The target is the plasmid stabilization system protein ParE from Flavobacterium.

Target sequence: MRKLVLTTLARENLKDVFEFIEAEFGVNSRVKFANKVSKSLNLIVKNPELFPKSELNIRIHKCVITKQSTLYYTYTIKEIKVLSVFDTRQNPSKIKKFI

Starting nanobody, numbered sequentially along the chain: EVQLVESGGGLVQAGDSLRLSCTASGRIFSYGTMAWFRQAPGKEREFVSVIWRSDGDTDYADSVRGRFSISADSAKNTVYLQMNSLKPEDTAVYYCAVLELSVRATSRRPEDYDHWGQGTQVTVSS

In silico complex, binder last:
């Protein structure tokens, strides 16, 4: 089983999205979102080619978690690396211009 | 804010059993990952056991496999660690930890967890 690594940016992205969802929609919505992220990550660990490559960088894959949230990752034989998580409802100024 | 409260520690003899409890407040964690870690004096915090709340599966450190059992009560937002056949080397402060994601590939490192309890002392004498 490949090791799963979240970059510091990806961890911060998830924390920000979780906090936003709870504040706007309540704890049950945060739980549902956390479950979707978990299911997506478990699928990626099982088959990292499951989700399409990013149009901006063919070595980066994108996983659409919800209509508003996308997770970006790369992988090697030994690990999955989650690079960032983007949610359109958050502050747009935090969007990386290279994604 | 999430608070974790451990209980059930104490002084016991080798061969005895103890059951630790960890109750989460402030948020229901019926979905993430809950784990037990322990720290003996002068040592780093080490993995003991984990339960993935999404499917109820569990895992254990080799040193405790077959002696310890982790379980959860979703109605009480509580995780238990049943410790059987205790040995002096099990002496440590036991910590409960929570991660808000349920992903098998991330569960054994202390830095993978978001929230920690204050710990409960377990002392096993000869």
């Amino acid at each position: 089983m490949r090791k799963l690594v979240l970059t510091t940016l990806a961890r911060e992205n998830l924390k920000d999205v979780f906090e936003f969802i709870e504040a706007e929609f309540g704890v049950n919505s945060r739980v549902k979102f956390a479950n979707k992220v978990s299911k997506s990550l478990n699928l990626i660990v099982k088959n990292p080619e499951l989700f399409p490559k990013s149009e901006l960088n063919i070595r980066i894959h994108k996983c659409v978690i919800t209509k508003q949230s996308t997770l970006y990752y790369t992988y090697t034989i030994k690990e999955i690396k989650v690079l960032s998580v983007f949610d359109t409802r958050q502050n747009p100024s935090k969007i990386k211009k290279f994604i | 804010e999430v608070q974790l409260v451990e209980s059930g520690g104490g002084l016991v003899q080798a061969g005895d059993s103890l059951r630790l409890s960890c109750t989460a407040s402030g948020r229901i964690f019926s979905y993430g990952t809950m784990a037990w870690f322990r720290q003996a004096p002068g040592k780093e915090r080490e993995f003991v056991s984990v339960i993935w709340r999404s499917d109820g599966d569990t895992d254990y450190a080799d040193s405790v496999r077959g002696r310890f059992s982790i379980s959860a009560d979703s109605a009480k937002n509580t995780v238990y660690l049943q410790m059987n056949s205790l040995k002096p080397e099990d002496t440590a402060v036991y910590y409960c930890a929570v991660l808000e994601l349920s992903v098998r590939a991330t569960s054994r490192r202390p830095e993978d967890y978001d929230h920690w309890g204050q710990g409960t002392q377990v002392t096993v004498s000869s």

All structures and binding outcomes described here were computed, not measured.

## Round 1: position 105

Changing Ala105 to Gly in the binder's CDR3 was predicted to destabilize the complex greatly, so the starting design remained the reference, the design to beat. The alanine had rested against target Lys3, Leu4 and Val45, whereas the glycine variant could not be placed reliably. Glycine removes a methyl group and frees the backbone, so it may have cost both packing and loop order.

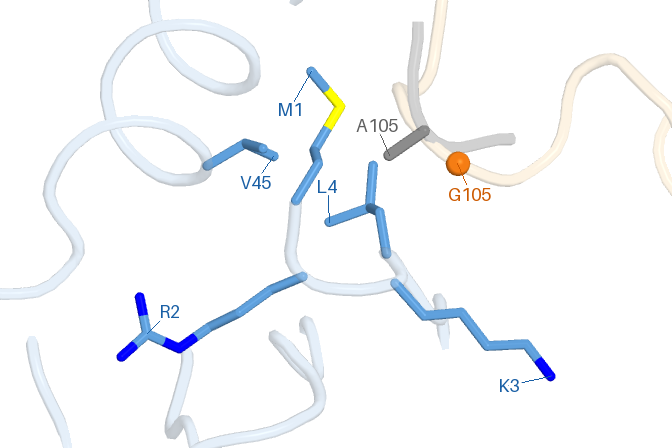
Ala105 to Gly, overlaid on the earlier pose near target Lys3, Leu4 and Val45, with the old side chain gray, the new residue orange and target residues blue. Throughout, dashed lines are the polar contacts of just the one model drawn; the text follows the consensus of the predictions, so the two can differ.

## Round 2: positions 102 and 112

Ser102 to Asp and Asp112 to Gln, both in CDR3, together improved predicted binding and were carried forward. Position 102 kept its backbone hydrogen bonds to target Ser38 and Asn42. Position 112 gave up a salt bridge with target Arg11, and the glutamine instead lay against Val5 and Leu6, hydrogen bonding to the Leu6 backbone. The backbone of binder Tyr113 also gained a bond to Arg11. The visible changes centered on position 112, but this round alone could not apportion the credit.

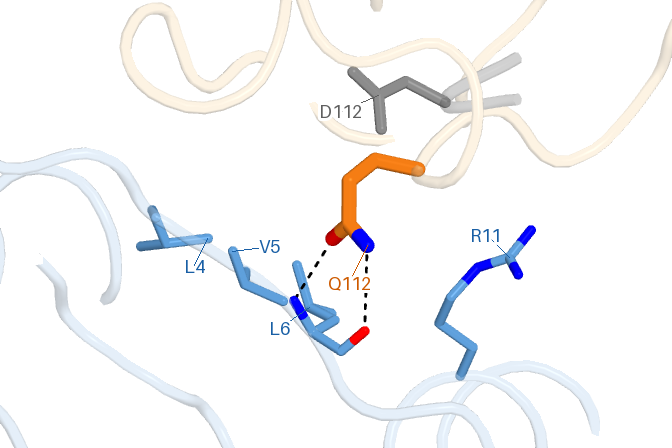
Asp112 to Gln, with target Leu4, Val5, Leu6 and Arg11.

## Round 3: position 101

With Leu101 to Phe in CDR3, the nanobody was predicted to bind far more weakly, and the reference stood. The leucine had made a hydrophobic contact with target Val37, and no dependable pose emerged for the variant. Phenylalanine is also hydrophobic, which suggests that its larger, rigid ring was a poor fit for the space.

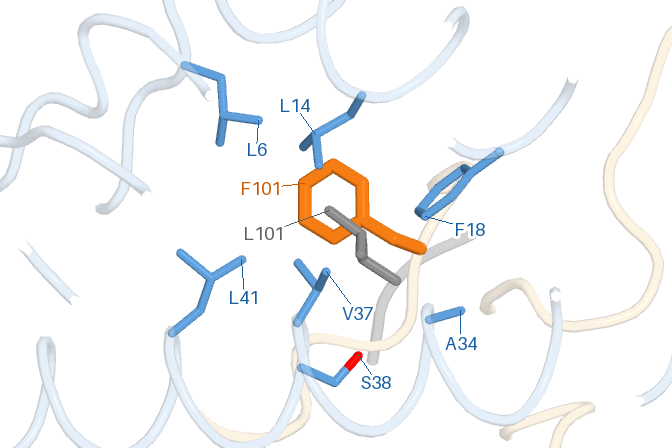
Leu101 to Phe, among target Leu14, Phe18, Val37 and Leu41.

## Round 4: position 27

The CDR1 replacement Arg27 to Trp sharply reduced predicted binding and was discarded. The binder's arginine had lain against target Arg30 despite their shared positive charge. Tryptophan removed that repulsion, yet left the binding mode uncertain. A bulky aromatic group may suit this charged patch less well than a flexible, polar side chain.

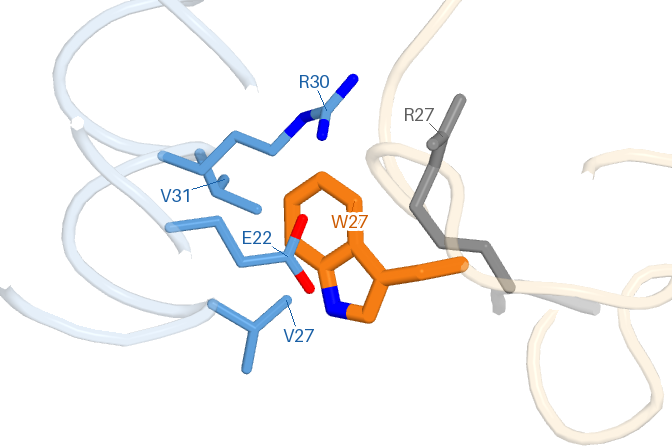
Arg27 to Trp, overlaid on the earlier pose beside target Glu22, Val27, Arg30 and Val31.

## Round 5: position 112

Gln112 to Phe was predicted to destabilize the complex and was not kept. The glutamine's contacts with target Val5 and Leu6 gave way to glancing ones with Leu4 and Arg11. The pose shifted, separating binder Val103 from target Ser38 and breaking the backbone hydrogen bonds from binder Ala105 to Leu4 and from binder Tyr113 to Arg11. A phenyl ring cannot reproduce the amide's bond to the Leu6 backbone, which probably helped position the loop.

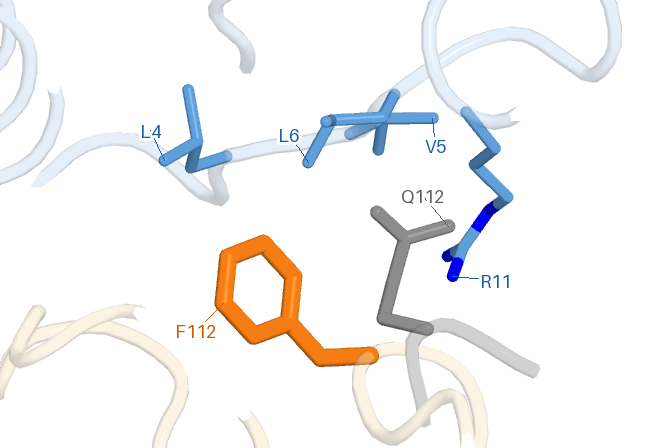
Gln112 to Phe, beside target Leu4, Val5, Leu6 and Arg11.

## Round 6: positions 112 and 114

Pairing Gln112 to Asp with Asp114 to Asn in CDR3 reduced predicted binding, leaving the reference in place. The salt bridge to target Arg11 passed from binder position 114 to 112, and Asn114 had no lasting contact. Meanwhile, the glutamine's hold on target Val5 and Leu6 disappeared, as did the bond from binder Tyr113 to Arg11. Relocating the charge apparently did not repay those losses, although neither replacement was isolated here.

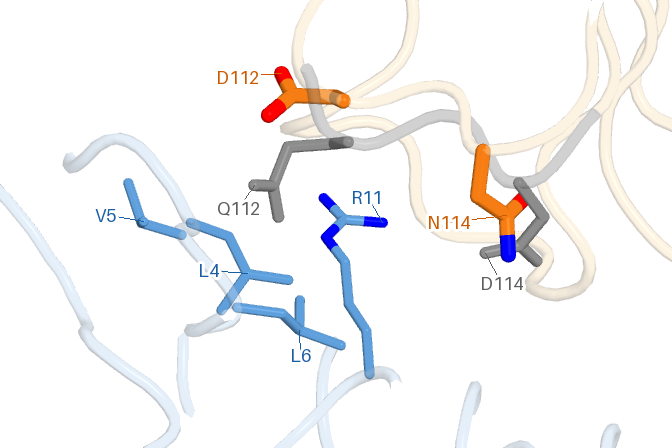
Gln112 to Asp and Asp114 to Asn, with target Val5, Leu6 and Arg11.

## Round 7: position 104

Predicted binding fell steeply with Arg104 to Tyr in CDR3, and the replacement was dropped. The arginine had only grazed target Asn42, yet the tyrosine variant had no reliable placement. So marginal a contact does not explain so large an effect.

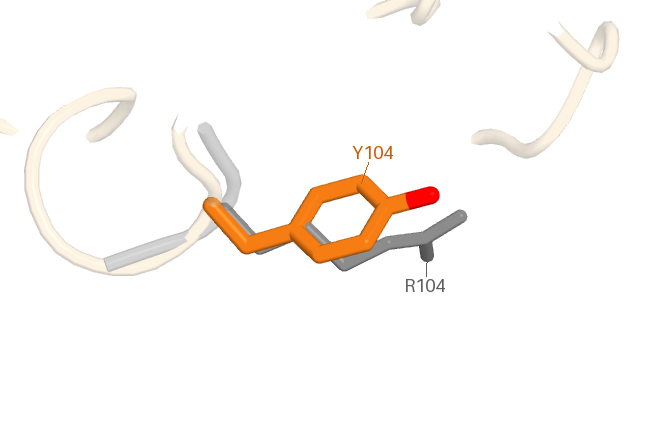
Arg104 to Tyr, overlaid on the earlier pose, with no target residue near enough to draw.

## Round 8: positions 31 and 111

Tyr31 to Leu in CDR1 and Glu111 to Met in CDR3 left predicted binding essentially unchanged, and neither was adopted. The tyrosine had touched target Val31, Ala34 and Asn35 and hydrogen bonded to Asn35 and Ser38, while leucine made no persistent contact with that helix. Position 111 kept its backbone bond to target Arg11. Either the tyrosine's contacts contributed little, or the two replacements offset each other.

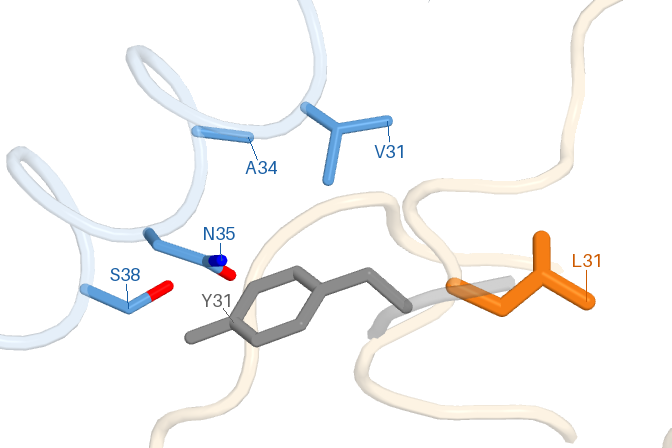
Tyr31 to Leu, facing target Val31, Ala34, Asn35 and Ser38.

## Round 9: position 31

The single replacement Tyr31 to Arg gave a design predicted to bind about as tightly as the reference, which was retained. Arginine leaned on target Asn35 but lacked the tyrosine's hydrogen bonds and wider packing. Together with the leucine result, this suggested that position 31 was tolerant, however well connected its tyrosine looked.

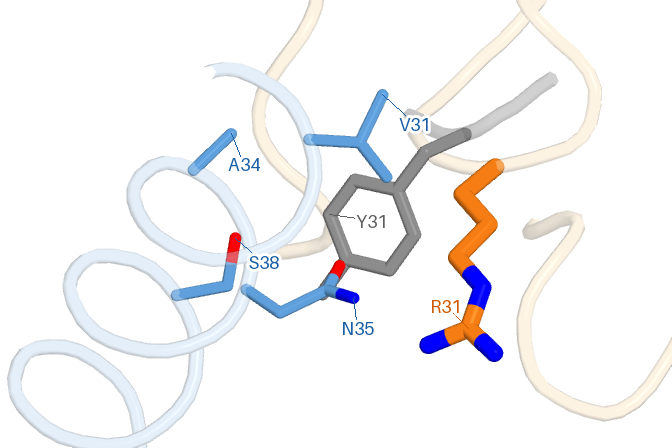
Tyr31 to Arg, facing target Val31, Ala34, Asn35 and Ser38.

## Round 10: position 111

Glu111 to Ser was predicted to stabilize the complex, and this design became the reference. The backbone hydrogen bond to target Arg11 persisted, and binder Tyr31 lost its contact with target Ala34, so the contacts do not account for the gain. One possibility is that a short, polar side chain suits this part of the loop better than the longer glutamate or methionine.

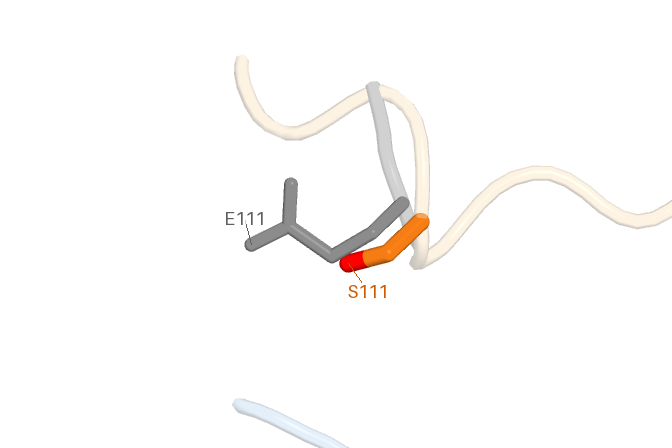
Glu111 to Ser, with no target residue close enough to show.

## Round 11: positions 109 and 112

A variant combining Arg109 to Glu and Gln112 to Asp in CDR3 was predicted to bind more weakly and was set aside. Arg109 had rested on target Val5 and formed a salt bridge with Glu79, whereas the glutamate merely brushed Lys3. Asp112 only skimmed target Leu4 and Arg11, and binder Tyr113 lost its bond to Arg11. New packing of binder Tyr31 and Glu100 against target Ala34 and Phe18, respectively, apparently did not compensate. Either replacement could have been responsible.

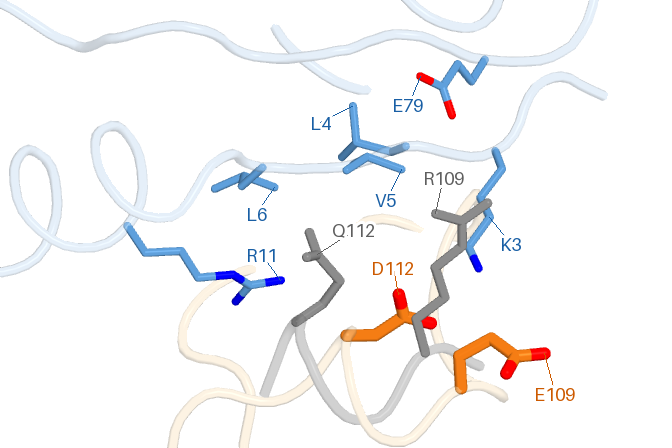
Arg109 to Glu and Gln112 to Asp, with target Lys3, Val5, Leu6, Arg11 and Glu79.

## Round 12: position 109

On its own, Arg109 to Glu made little difference to predicted binding, and the reference kept its arginine. This time the glutamate formed a salt bridge with target Lys3, in place of the contacts with Val5 and Glu79. Binder Tyr31 and Glu100 gained the same packing as in the previous round, while binder Val103 lost touch with target Leu4. Because the target's strands offer both charges here, either charge on the binder can plausibly find a partner.

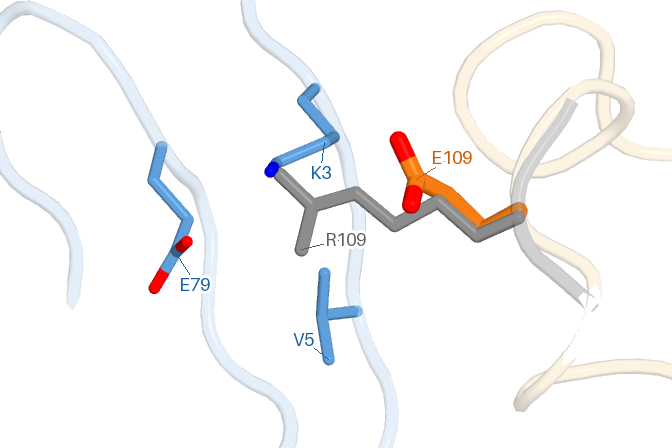
Arg109 to Glu, near target Lys3, Val5 and Glu79.

## Round 13: position 112

Gln112 to Asp alone reduced predicted binding and was rejected. Packing against target Val5 and Leu6 and the bond to the Leu6 backbone were replaced by faint contact with Leu4 and Arg11. Binder Arg109 left Val5 and bonded to the Leu4 backbone, and binder Tyr31 regained target Ala34. This result made Asp112 the likely cause of the losses in rounds 6 and 11. Like phenylalanine, aspartate lacks a side-chain hydrogen bond donor, so glutamine's amide and reach probably explained its advantage beside this strand.

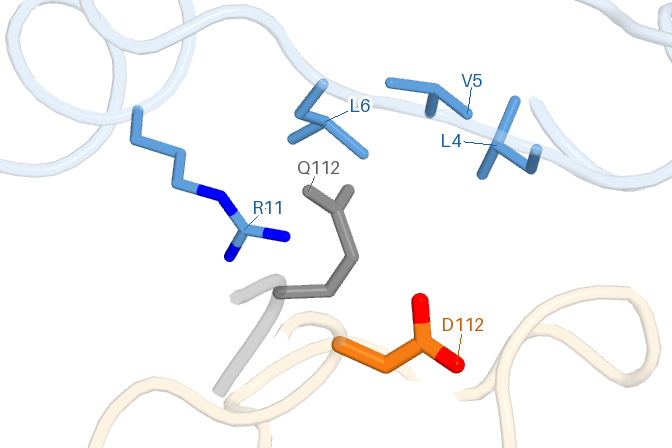
Gln112 to Asp, with target Leu4, Val5, Leu6 and Arg11.

## Round 14: positions 27 and 108

Arg27 to Gly in CDR1, with Arg108 to Lys in CDR3, was predicted to destabilize the complex severely, and both were dropped. Arg27 had formed a salt bridge with target Glu22 and lain against Val27 and Arg30. Glycine kept none of this, and the nanobody adopted a different pose. Position 108 had no stable target contact before or after. Losing Arg27 was therefore the likelier cause, though the pairing left that unproven.

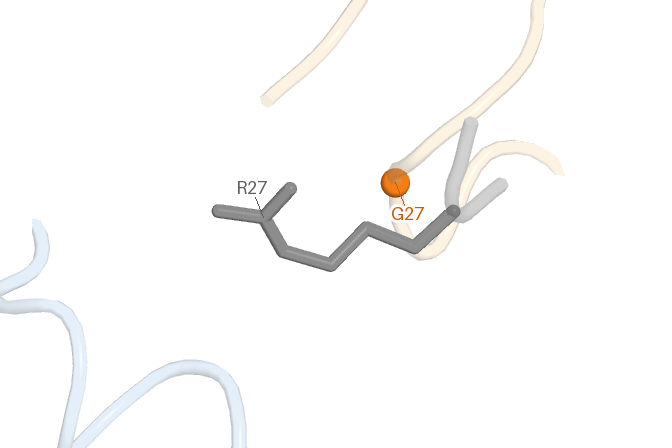
Arg27 to Gly, with the old binder overlaid on the new pose and no target residue near enough to draw.

## Round 15: position 103

Val103 to Gln in CDR3 greatly reduced predicted binding and was not retained. Valine had nestled against target Leu4, Ser38 and Leu41, where a strand meets a helix. Glutamine kept only Leu41 of these and added a hydrogen bond to Asn42, while binder Asp102 lost its own bond to Asn42 and binder Tyr31 left target Val31. New contacts from binder Glu100 to target Phe18 and from the binder's Gln112 backbone to Arg11 did not rescue it. This largely hydrophobic site seemed to prefer a compact, nonpolar side chain.

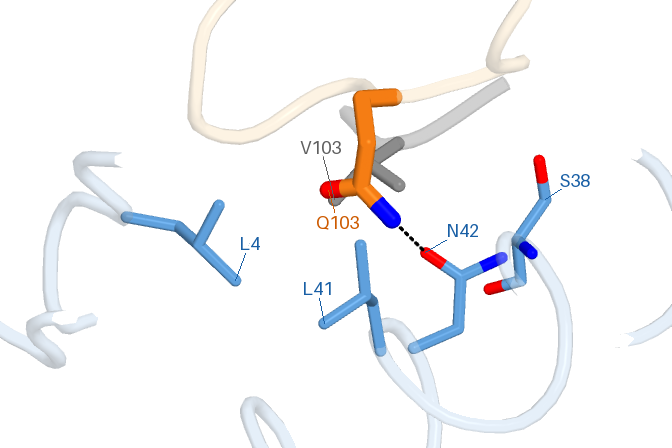
Val103 to Gln, among target Leu4, Ser38, Leu41 and Asn42.

## Round 16: positions 106 and 108

With Thr106 to Tyr and Arg108 to Gly in CDR3, the binder was predicted to bind more weakly, so the reference held. Threonine had sat against target Leu4, but the larger tyrosine scarcely met Lys3 and Leu4. Binder Arg109 lost target Val5, while binder Glu100 gained Phe18. Position 108 still had no lasting contact. A poorly fitting ring, a loop loosened by glycine, or both could explain the decline.

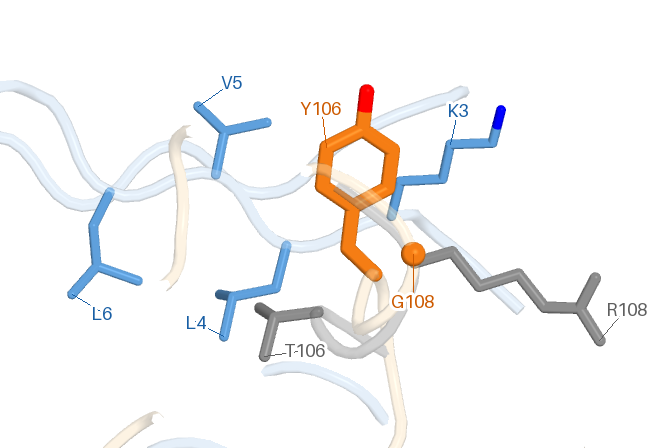
Thr106 to Tyr and Arg108 to Gly, along target Lys3, Leu4, Val5 and Leu6.

## Round 17: positions 101 and 108

Leu101 to Arg together with Arg108 to Gly caused a large drop in predicted binding, and neither was carried forward. Leucine had contacted target Val37, and the variant yielded no trustworthy pose. Placing a charge in that hydrophobic neighborhood would probably be costly. Along with the phenylalanine result, this pointed to a need for leucine's shape and nonpolar character, although Gly108 may have contributed.

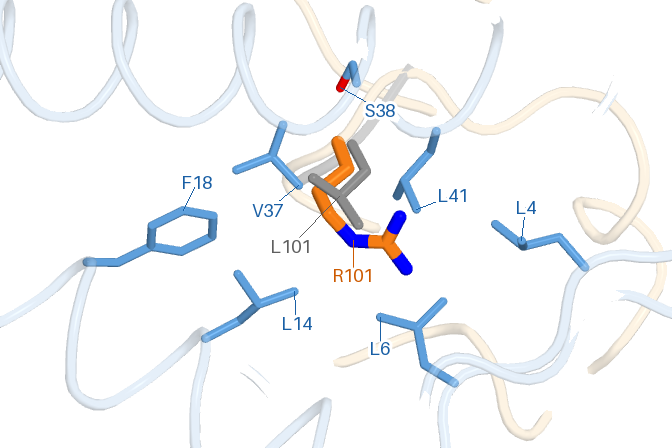
Leu101 to Arg, overlaid on the earlier pose among target Leu14, Phe18, Val37 and Leu41.

## Round 18: position 102

After Asp102 to Glu, the nanobody was predicted to bind more tightly and became the reference. The backbone bonds to target Ser38 and Asn42 were preserved. Binder Tyr31 gained packing against target Ala34 and hydrogen bonds to Asn35 and Ser38, while binder Arg27 lost its salt bridge to target Glu22 and binder Val103 lost target Leu4. The longer side chain may have let the loops settle differently, but these mixed changes give no clear explanation.

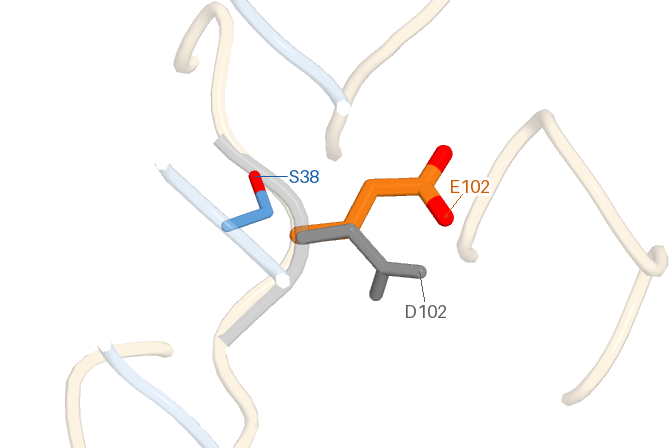
Asp102 to Glu, beside target Ser38.

## Round 19: position 111

Ser111 to Thr left predicted binding about the same, and serine was kept. Both residues bonded to target Arg11 through their backbone. The extra methyl group appeared neutral, consistent with either small, hydroxyl-bearing side chain suiting this position.

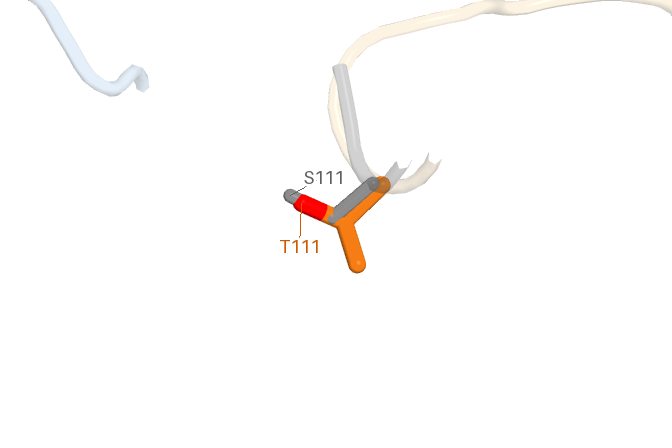
Ser111 to Thr, with no target residue close enough to show.

## The final design and what the predictions favor

The best design came from round 18 and was predicted to bind far more tightly than the starting nanobody, with a confidently modelled interface. Its net replacements were Ser102 to Glu (by way of Asp), Glu111 to Ser and Asp112 to Gln.

Final sequence: EVQLVESGGGLVQAGDSLRLSCTASGRIFSYGTMAWFRQAPGKEREFVSVIWRSDGDTDYADSVRGRFSISADSAKNTVYLQMNSLKPEDTAVYYCAVLELEVRATSRRPSQYDHWGQGTQVTVSS

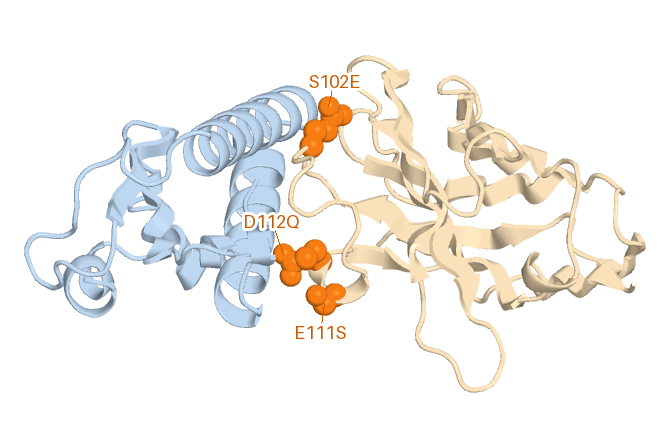
The final complex, with the target pale blue, the binder pale orange and side chains that differ from the start as orange spheres.

The predictions favored a CDR3 that spanned the target's helices and its N-terminal strand. Modest aliphatic side chains appeared central: binder Leu101 against target Val37, Val103 against Ser38 and Leu41, and Ala105 against Lys3 and Val45. Along the strand, binder Ala105 and Thr106 hydrogen bonded to the Leu4 backbone, and Gln112 to the Leu6 backbone. Glutamate was preferred to aspartate at 102, and serine or threonine did best at 111.

Target Arg11 was held by the backbones of binder Ser111 and Tyr113 and by a salt bridge from Asp114, while binder Glu100 paired with target Arg30. Neither acid was tested alone. The predictions also favored keeping binder Arg27 and Arg104, for reasons the final contacts did not reveal. Positions 31 and 109 tolerated the alternatives tried.

The replacements to avoid, on these predictions, were aromatic residues at 27, 101, 104 or 112, glutamine at 103, glycine at 105 and aspartate at 112. Glycine at 27, arginine at 101 and tyrosine at 106 also warrant caution, although each was tried only alongside a change at 108.